The target is a bacterial addiction module toxin of the RelE/StbE family.

Target sequence: MPAKYLSTDKSVQKQLKKLPLHINEKVIKVLSVIQENPLSGVRLHGDLKNYYKFRVGDYRIIYKFDKTLSIVEILKVEHRQGVYR

Starting antibody Fv, numbered sequentially along each chain: VH: DVQLQESGPSLVKPSQTLSLTCSVTGDFTILFQWSWIRKFPGNRLEYMGYVGLGGRATYNPSLKSRISITRDTSKNQYYLDLNSVTTEDTATYYCANNRLQYWGQGTLVTVSA VL: DIVLTQSPATLSVTPGNSVSLSCRASQSVGRNLHWYQQKSHESPRLLIKYASTLHSGIPSRFRGRGRGTRFRLSINSVETEDFGMYFCQQNKSNHDTFGGGTKLEIK

The predicted pose of the binder on its target:
């Protein structure tokens, strides 16, 4: 059940630019995994339908999936709990 | 600010393979997914397919036996190969992102003996 | 394939007047219907996405409406820069399709 589209906004693009190169590359690969199976992430809240997180090492990707439009929207790429920084 | 430019031969003989390159510049364009579209004489547009972030392509069913769309992310380049062309493949070829917001200028490819 | 039928094929208008272009889908596309403009020797330009959402940088005289199988693009007070081809496109199915186009020309 792949999503047809994957979307990022300017803030996410800036977050990606700040990442070390090897982490950036891992995140890009995980974005393709998420697009191929949007429901594979962990849901954020029981009441927040369509919102997910996906862990990438010390980082996580927050996204939502709109099944009707077939869009995965990447909302945030963040360091988990500020363990580094 | 995203820019796309198609390149490749303008003349291809029947039965040969039509090969085009889309060169892309702009911030964060490696996150984009890229489509090929063609416009036939008579202004008919045809969506040909796209290639995704992981390199998986999805093709127009009418073309799937002869089309290949690939990407080289390190060069930010995207490729169309169309095998076994006929004069009916004469068209202006465009690359675009898969949401069809950013388009190249187009390149006319004529298939002729 | 989902067939998109645009009408009329050609529409002649005097600048300053308003026009409406039609796009009909052979089966429901919900709101997954988009409008493009293509002038001579230019690439297509996205005008309206998801039936009614104006794309960034597009003048507000363009307006889209519709849902399901029947869609319209309106242009209030046509300007000389608006002449050219207009296409609808659907992305509901796994295979995108385009309408045959409407040529907007000066009367």
């Amino acid at each position: 059940m792949p999503a047809k589209y994957l979307s990022t906004d300017k803030s996410v693009q800036k977050q990606l630019k700040k990442l070390p190169l090897h982490i950036n590359e891992k995140v890009i690969k995980v974005l393709s995994v998420i697009q191929e199976n949007p429901l594979s992430g962990v849901r954020l809240h029981g009441d927040l339908k369509n919102y997910y997180k996906f862990r990438v090492g010390d980082y996580r990707i927050i996204y939502k999936f709109d099944k009707t439009l077939s869009i995965v929207e990447i909302l945030k790429v963040e360091h988990r709990q500020g363990v580094y920084r | 600010d995203v820019q796309l430019q198609e390149s490749g031969p303008s003349l291809v003989k029947p039965s040969q393979t039509l090969s085009l390159t889309c060169s892309v510049t702009g911030d964060f364009t490696i996150l984009f997914q890229w489509s090929w579209i063609r416009k036939f004489p008579g202004n008919r547009l045809e969506y040909m397919g796209y290639v995704g972030l992981g390199g998986r392509a999805t093709y127009n069913p009418s073309l799937k036996s002869r089309i290949s769309i690939t990407r080289d992310t390190s060069k930010n380049q995207y490729y169309l190969d169309l095998n076994s062309v006929t004069t009916e493949d004469t068209a202006t070829y465009y690359c675009a992102n898969n949401r069809l917001q950013y388009w190249g200028q187009g390149t006319l490819v004529t298939v002729s003996a | 394939d989902i067939v998109l039928t645009q009408s009329p094929a050609t529409l002649s208008v005097t600048p300053g007047n308003s026009v409406s272009l039609s796009c009909r889908a052979s089966q429901s596309v919900g709101r997954n219907l988009h409008w493009y403009q293509q002038k001579s020797h230019e690439s297509p330009r996205l005008l309206i996405k998801y039936a009614s959402t104006l794309h960034s940088g597009i003048p507000s005289r363009f307006r889209g409406r519709g849902r399901g199988t029947r869609f319209r693009l309106s242009i209030n007070s046509v300007e000389t820069e608006d002449f050219g081809m207009y296409f609808c496109q659907q992305n509901k199915s796994n295979h995108d399709t385009f309408g045959g186009g409407t040529k907007l020309e000066i009367k």

All structures and binding outcomes here were predicted by computer, and none was measured in an experiment.

## Variant 1: CDR-H3 and CDR-L3

Heavy-chain Asn98→Thr / light-chain Asp96→Tyr was predicted to diminish binding sharply. In the starting design, Asn98 hydrogen-bonded to the backbone of target Lys4 and lay against target Tyr5, while Asp96 formed a salt bridge with that same lysine. Threonine is shorter in reach than asparagine, and tyrosine has no negative charge, so both holds on Lys4 may have suffered. The variant could not be placed reliably on the target, leaving no new contacts to inspect. The starting design remained the parent sequence.

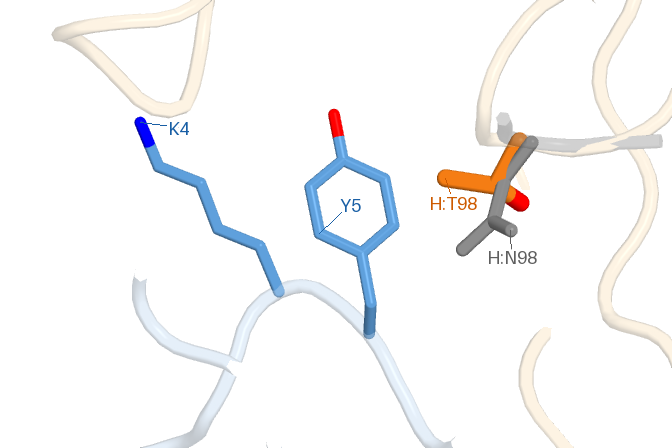
Heavy-chain Asn98→Thr is shown near target Lys4 and Tyr5, with the old side chain in gray, the new one in orange and target residues in blue. Only one of the repeated predictions is pictured each time, with dashes for its possible hydrogen bonds; the text goes by what most predictions agree on, which may be fewer bonds.

## Variant 2: CDR-H2 and CDR-L3

Heavy-chain Gly52→Thr / light-chain Asn91→Ser was predicted to boost binding. Gly52 had made no lasting contact, whereas threonine brushed Gln35 and Glu36 on a target helix. Ser91 gave up asparagine's hydrogen bond to target Tyr5 but still rested on the ring and kept its backbone bond to target Lys4. Light-chain Tyr50 also picked up target Ile71. A slightly better fit may have outweighed the lost bond, though neither substitution could be credited alone. Both entered the parent sequence.

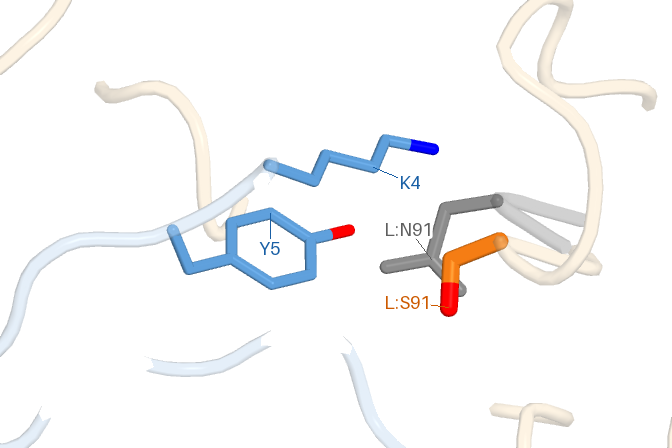
Light-chain Asn91→Ser is shown with target Lys4 and Tyr5.

## Variant 3: CDR-H2

With heavy-chain Thr52→Asn / Leu53→Pro, predicted binding fell steeply. Leu53 had nestled against target Ile28, Leu31 and Ser32, a largely nonpolar helical patch. Proline, compact and rigid, touched target Leu6 instead, and Asn52 only grazed the helix. New hydrogen bonds appeared elsewhere, but light-chain Ser91 lost its bond to target Lys4. Leaving the helical patch was a likely cost, and the parent sequence stayed.

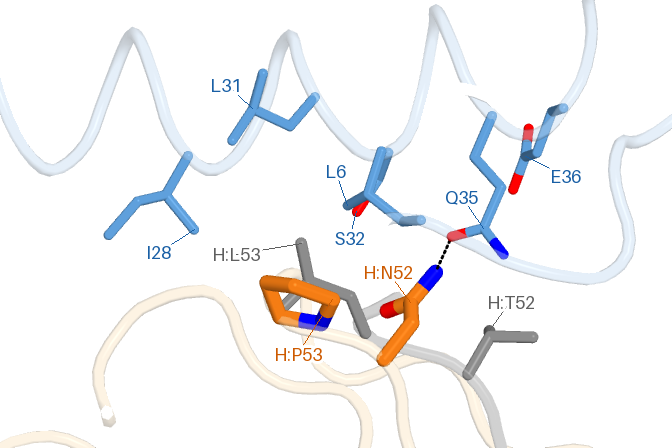
Heavy-chain Leu53→Pro and Thr52→Asn are shown with target Leu6, Ile28, Leu31, Ser32, Gln35 and Glu36.

## Variant 4: CDR-H3 and CDR-L3

Heavy-chain Asn98→Phe / light-chain Ser93→Tyr left predicted binding about the same. Asn98 had by now been resting only on target Tyr5, and phenylalanine covered both that residue and target Lys4. Tyr93 kept serine's hydrogen bond to Lys4, understandably, since it came from the binder's backbone. Heavy-chain Gln33 gained contact with target Tyr5, while light-chain Tyr50 lost target Ile71. Neither substitution was kept.

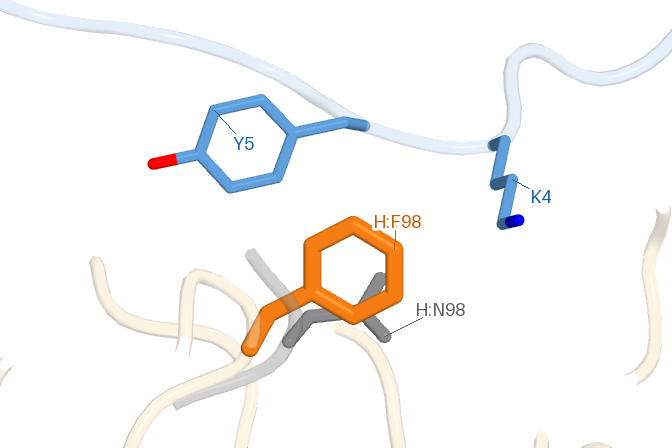
Heavy-chain Asn98→Phe is shown with target Lys4 and Tyr5.

## Variant 5: CDR-H2

Heavy-chain Thr52→Ser / Arg56→Asn was predicted to diminish binding. Arg56 had lain along target Glu36 and formed a salt bridge with it, but the shorter, neutral asparagine hardly reached it. Serine, lacking threonine's methyl group, lost the light touch on target Gln35 and Glu36. The missing charge pair was the more obvious suspect, although both changes withdrew from the same helix. The parent sequence was retained.

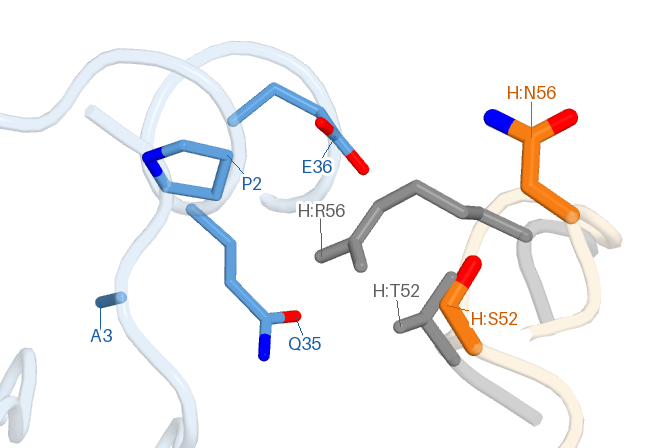
Heavy-chain Arg56→Asn and Thr52→Ser are shown with target Pro2, Ala3, Gln35 and Glu36.

## Variant 6: CDR-H2

A large drop in binding was predicted for heavy-chain Tyr50→Trp / Gly54→Arg. Tryptophan, like tyrosine, only skimmed target Lys4. Arg54 pressed on target Ser32, which glycine had merely grazed. Meanwhile, heavy-chain Leu53 lost target Ile28 and Leu31, and heavy-chain Leu31 lost target Leu16. The added bulk may have pushed the binder off these nonpolar residues, and the pair was discarded.

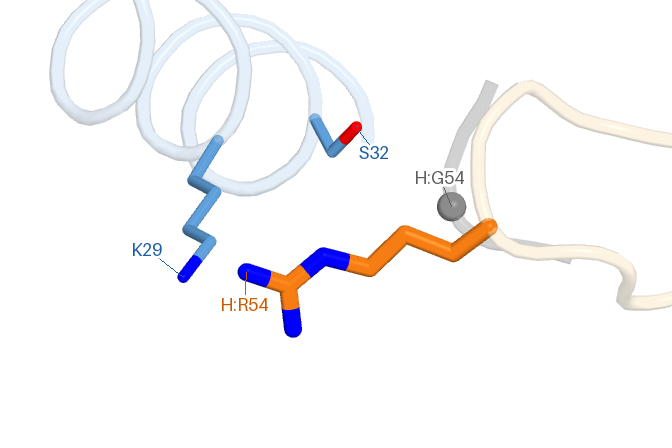
Heavy-chain Gly54→Arg is shown with target Lys29 and Ser32.

## Variant 7: CDR-H3 and CDR-L3

Heavy-chain Arg99→Lys / light-chain Asp96→Tyr was predicted to diminish binding greatly. Arg99 had lain on target Tyr5 and hydrogen-bonded to target Ser7, both in a strand. Lysine keeps the charge but lacks arginine's flat end, and Tyr96 again removed the acidic partner of target Lys4. As in variant 1, no dependable arrangement of the complex emerged, which cast suspicion on the shared Tyr96. The parent sequence was unchanged.

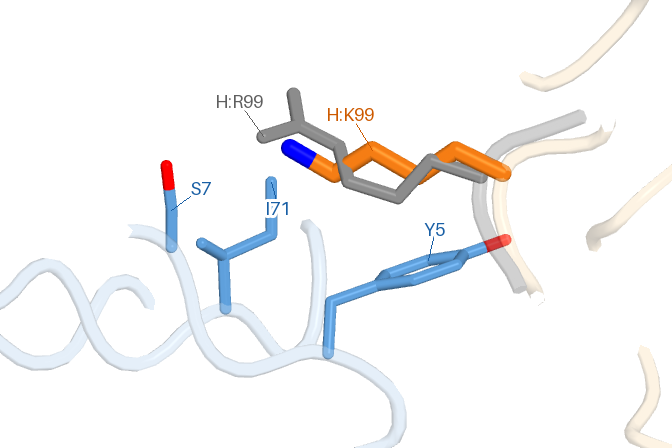
Heavy-chain Arg99→Lys is shown with target Tyr5, Ser7 and Ile71.

## Variant 8: CDR-H3 and CDR-L1

For heavy-chain Asn98→Gln / light-chain Asn32→Gln, the prediction was a boost in binding. Each substitution lengthened an amide side chain by one carbon. Gln98 stayed on target Tyr5 and restored the hydrogen bond to the backbone of target Lys4. Gln32 settled against target Leu69, in a loop that asparagine had only brushed. Extra reach plausibly helped at either site or both, even though light-chain Tyr50 lost target Ile71. This variant became the parent sequence.

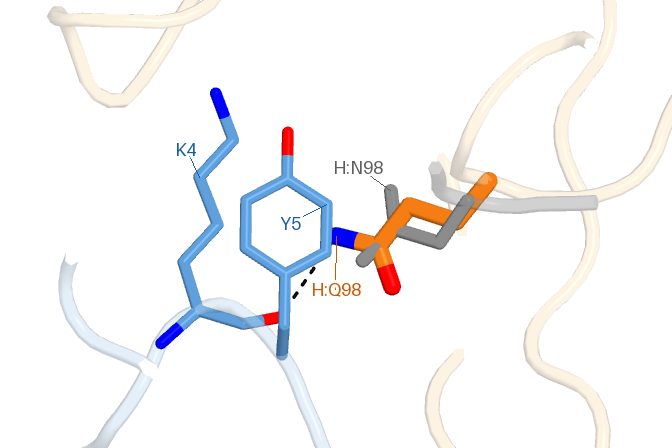
Heavy-chain Asn98→Gln is shown with target Lys4 and Tyr5.

## Variant 9: CDR-H3 and CDR-L3

Heavy-chain Gln98→Phe / light-chain Asp96→Leu diminished predicted binding. Phenylalanine lay against target Lys4 and Tyr5 but could not supply glutamine's hydrogen bond. Leu96 lost the salt bridge and found no stable contact in its place. Gains elsewhere, including a backbone bond from light-chain Lys92 to target Lys4, apparently did not make up for these polar losses. The parent sequence stood.

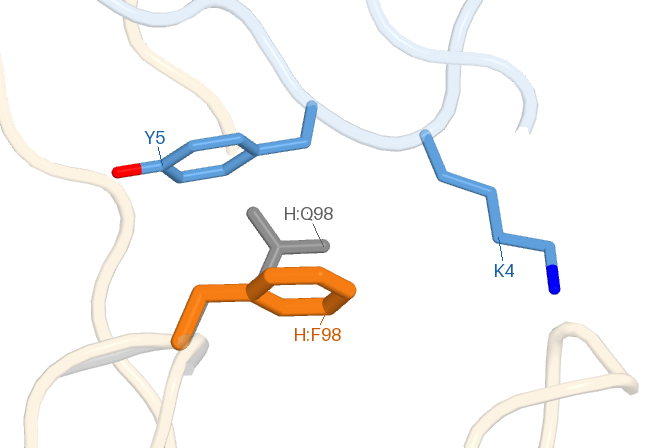
Heavy-chain Gln98→Phe is shown with target Lys4 and Tyr5.

## Variant 10: CDR-H1 and CDR-H3

Heavy-chain Ile30→Gly / Arg99→Phe was predicted to boost binding. Arg99 had been touching target Tyr5, and phenylalanine spread its ring across both Tyr5 and Ser7. Ile30 had only grazed target Ile28, while glycine sat lightly near target Thr8 and Gln13.

The contacts around position 30 were rearranged. Heavy-chain Thr29 met target Gln13 and Lys17, and heavy-chain Phe32 met target Leu6, while heavy-chain Phe28 and Leu31 let go of target Gln13 and Thr8, respectively. Glycine may have let CDR-H1 settle differently, and the aromatic ring may have suited the strand, but their effects were not separated. Both were carried into the parent sequence.

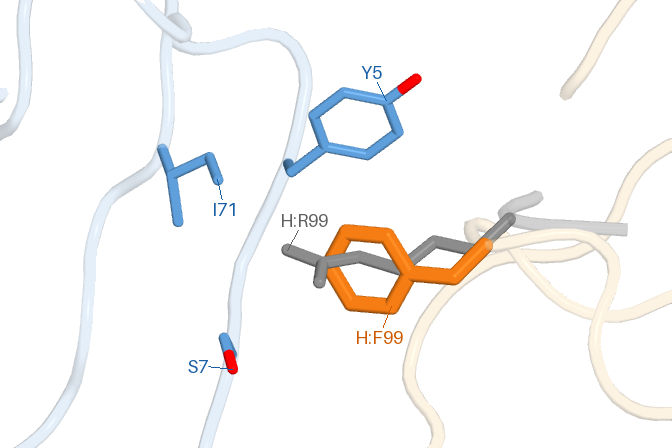
Heavy-chain Arg99→Phe is shown with target Tyr5, Ser7 and Ile71.

## Variant 11: CDR-H3 and CDR-L3

Binding was predicted to diminish markedly with heavy-chain Gln98→Leu / light-chain Asp96→Tyr. Gln98 had now been hydrogen-bonding to the backbone of target Leu6, and leucine kept only the contact with target Tyr5. Tyr96 traded the salt bridge to target Lys4 for packing and a hydrogen bond with Tyr5. Heavy-chain Gln33 shifted its bond from the backbone of Lys4 to that of Leu6. The new contacts seemed poor substitutes for the amide and the charge, and the variant was set aside.

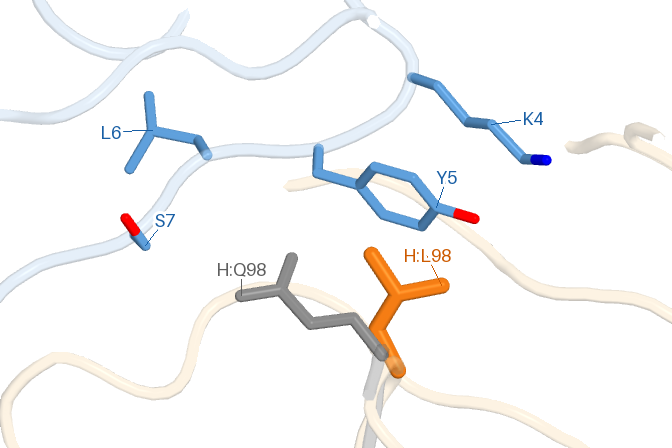
Heavy-chain Gln98→Leu is shown with target Lys4, Tyr5, Leu6 and Ser7.

## Variant 12: CDR-H1

Heavy-chain Thr29→Ser / Gly30→Phe made no clear difference to predicted binding. Serine lost threonine's contact with target Lys17 but stayed on target Gln13 and hydrogen-bonded to it. Phe30 reached target Lys10, which glycine had not. Since a large ring was tolerated here, glycine did not appear essential. The parent sequence was kept.

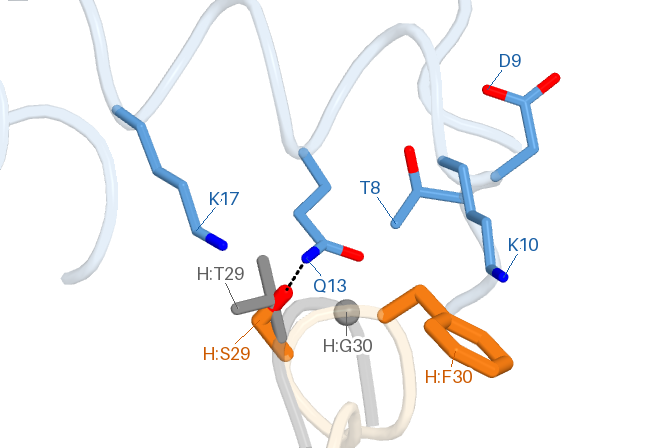
Heavy-chain Thr29→Ser and Gly30→Phe are shown with target Thr8, Asp9, Lys10, Gln13 and Lys17.

## Variant 13: CDR-H1

Predicted binding held roughly steady with heavy-chain Asp27→Glu / Thr29→Tyr. Asp27 had formed a salt bridge with target Lys17, which glutamate only brushed despite carrying the same charge. Tyr29 stayed against target Gln13 but also left Lys17. This lysine therefore seemed to contribute little, and neither substitution was adopted.

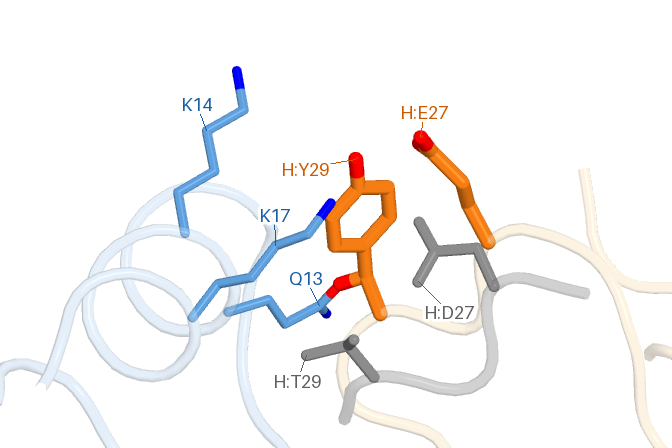
Heavy-chain Thr29→Tyr and Asp27→Glu are shown with target Gln13, Lys14 and Lys17.

## Variant 14: CDR-H1 and CDR-H2

Heavy-chain Gly30→Ser / Leu53→Glu was predicted to diminish binding severely. Glutamate abandoned leucine's contacts with target Ile28 and Leu31 and barely met target Ser32. Ser30 moved against target Gln13, while heavy-chain Thr29 lost target Gln13 and Lys17, and heavy-chain Phe32 lost target Thr8. Because position 30 had tolerated phenylalanine, the likelier cause was placing a charge at a nonpolar patch. The parent sequence remained.

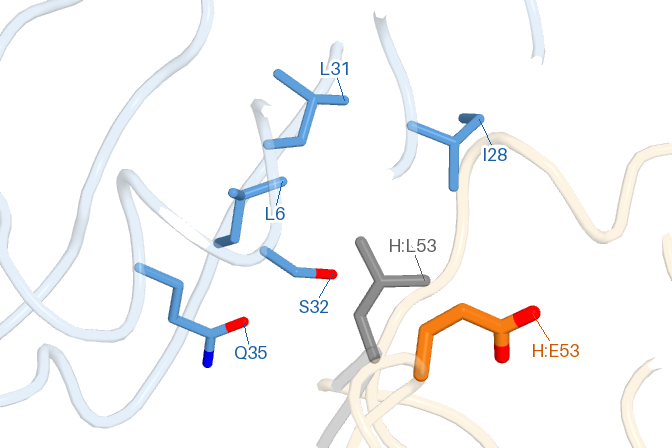
Heavy-chain Leu53→Glu is shown with target Leu6, Ile28, Leu31, Ser32 and Gln35.

## Variant 15: CDR-H1 and CDR-L3

Heavy-chain Gln33→Glu / light-chain Asp96→Met brought a steep decline in predicted binding. Gln33 had hydrogen-bonded to target Gln35 and the backbone of target Lys4. Glutamate kept Gln35 but switched to the backbone of target Leu6 and leaned on target Tyr5. Met96 also lay on Tyr5, with no salt bridge to Lys4. Both residues had thus released that lysine, a plausible reason for the decline, and neither was kept.

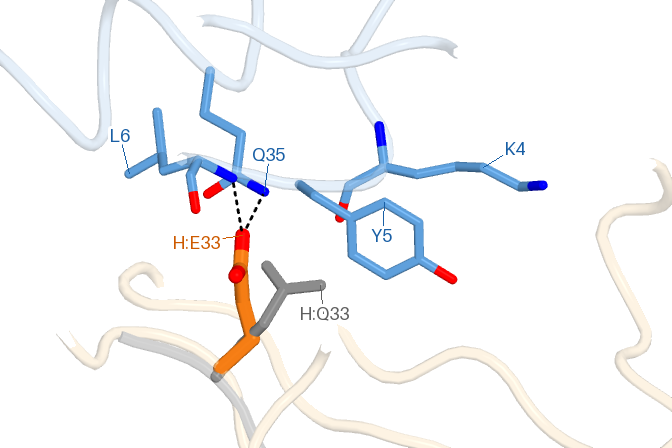
Heavy-chain Gln33→Glu is shown with target Lys4, Tyr5, Leu6 and Gln35.

## The resulting design

Variant 10 was the best overall, with a confidently modelled interface and far better predicted binding than the start. It carried heavy-chain Ile30→Gly / Gly52→Thr / Asn98→Gln / Arg99→Phe and light-chain Asn32→Gln / Asn91→Ser.

Final sequence: VH: DVQLQESGPSLVKPSQTLSLTCSVTGDFTGLFQWSWIRKFPGNRLEYMGYVTLGGRATYNPSLKSRISITRDTSKNQYYLDLNSVTTEDTATYYCANQFLQYWGQGTLVTVSA VL: DIVLTQSPATLSVTPGNSVSLSCRASQSVGRQLHWYQQKSHESPRLLIKYASTLHSGIPSRFRGRGRGTRFRLSINSVETEDFGMYFCQQSKSNHDTFGGGTKLEIK

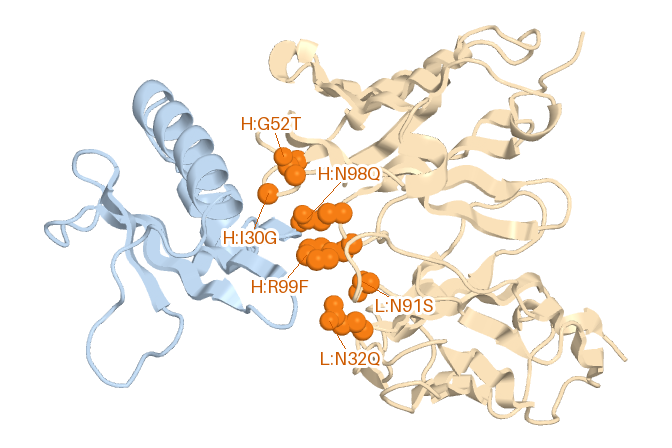
The whole final complex is shown with the target in pale blue, the binder in pale orange and side chains that differ from the start as orange spheres.

## What the target wants

The predictions favored a close hold on target Lys4 through Ser7. Lys4 was met by the negative charge of light-chain Asp96 and the backbones of light-chain Ser91 and Ser93. Every variant that replaced Asp96 fared worse, although each carried a second substitution. Glutamines at heavy-chain 33 and 98 bonded to the target backbone, and heavy-chain Phe99 covered target Tyr5 and Ser7.

On the helix, the predictions favored nonpolar side chains, heavy-chain Leu53 and Phe32, against target Ile28 and Leu31, and a long positive one, heavy-chain Arg56, against target Glu36. Heavy-chain Thr52 added contact with target Gln35, and light-chain Gln32 and Tyr50 covered target Leu69. Heavy-chain positions 27, 29 and 30 appeared more forgiving.

The changes to avoid, on these predictions, were removing the charges facing target Lys4 and Glu36, putting proline or an acid at heavy-chain 53, and adding bulk together at heavy-chain 50 and 54.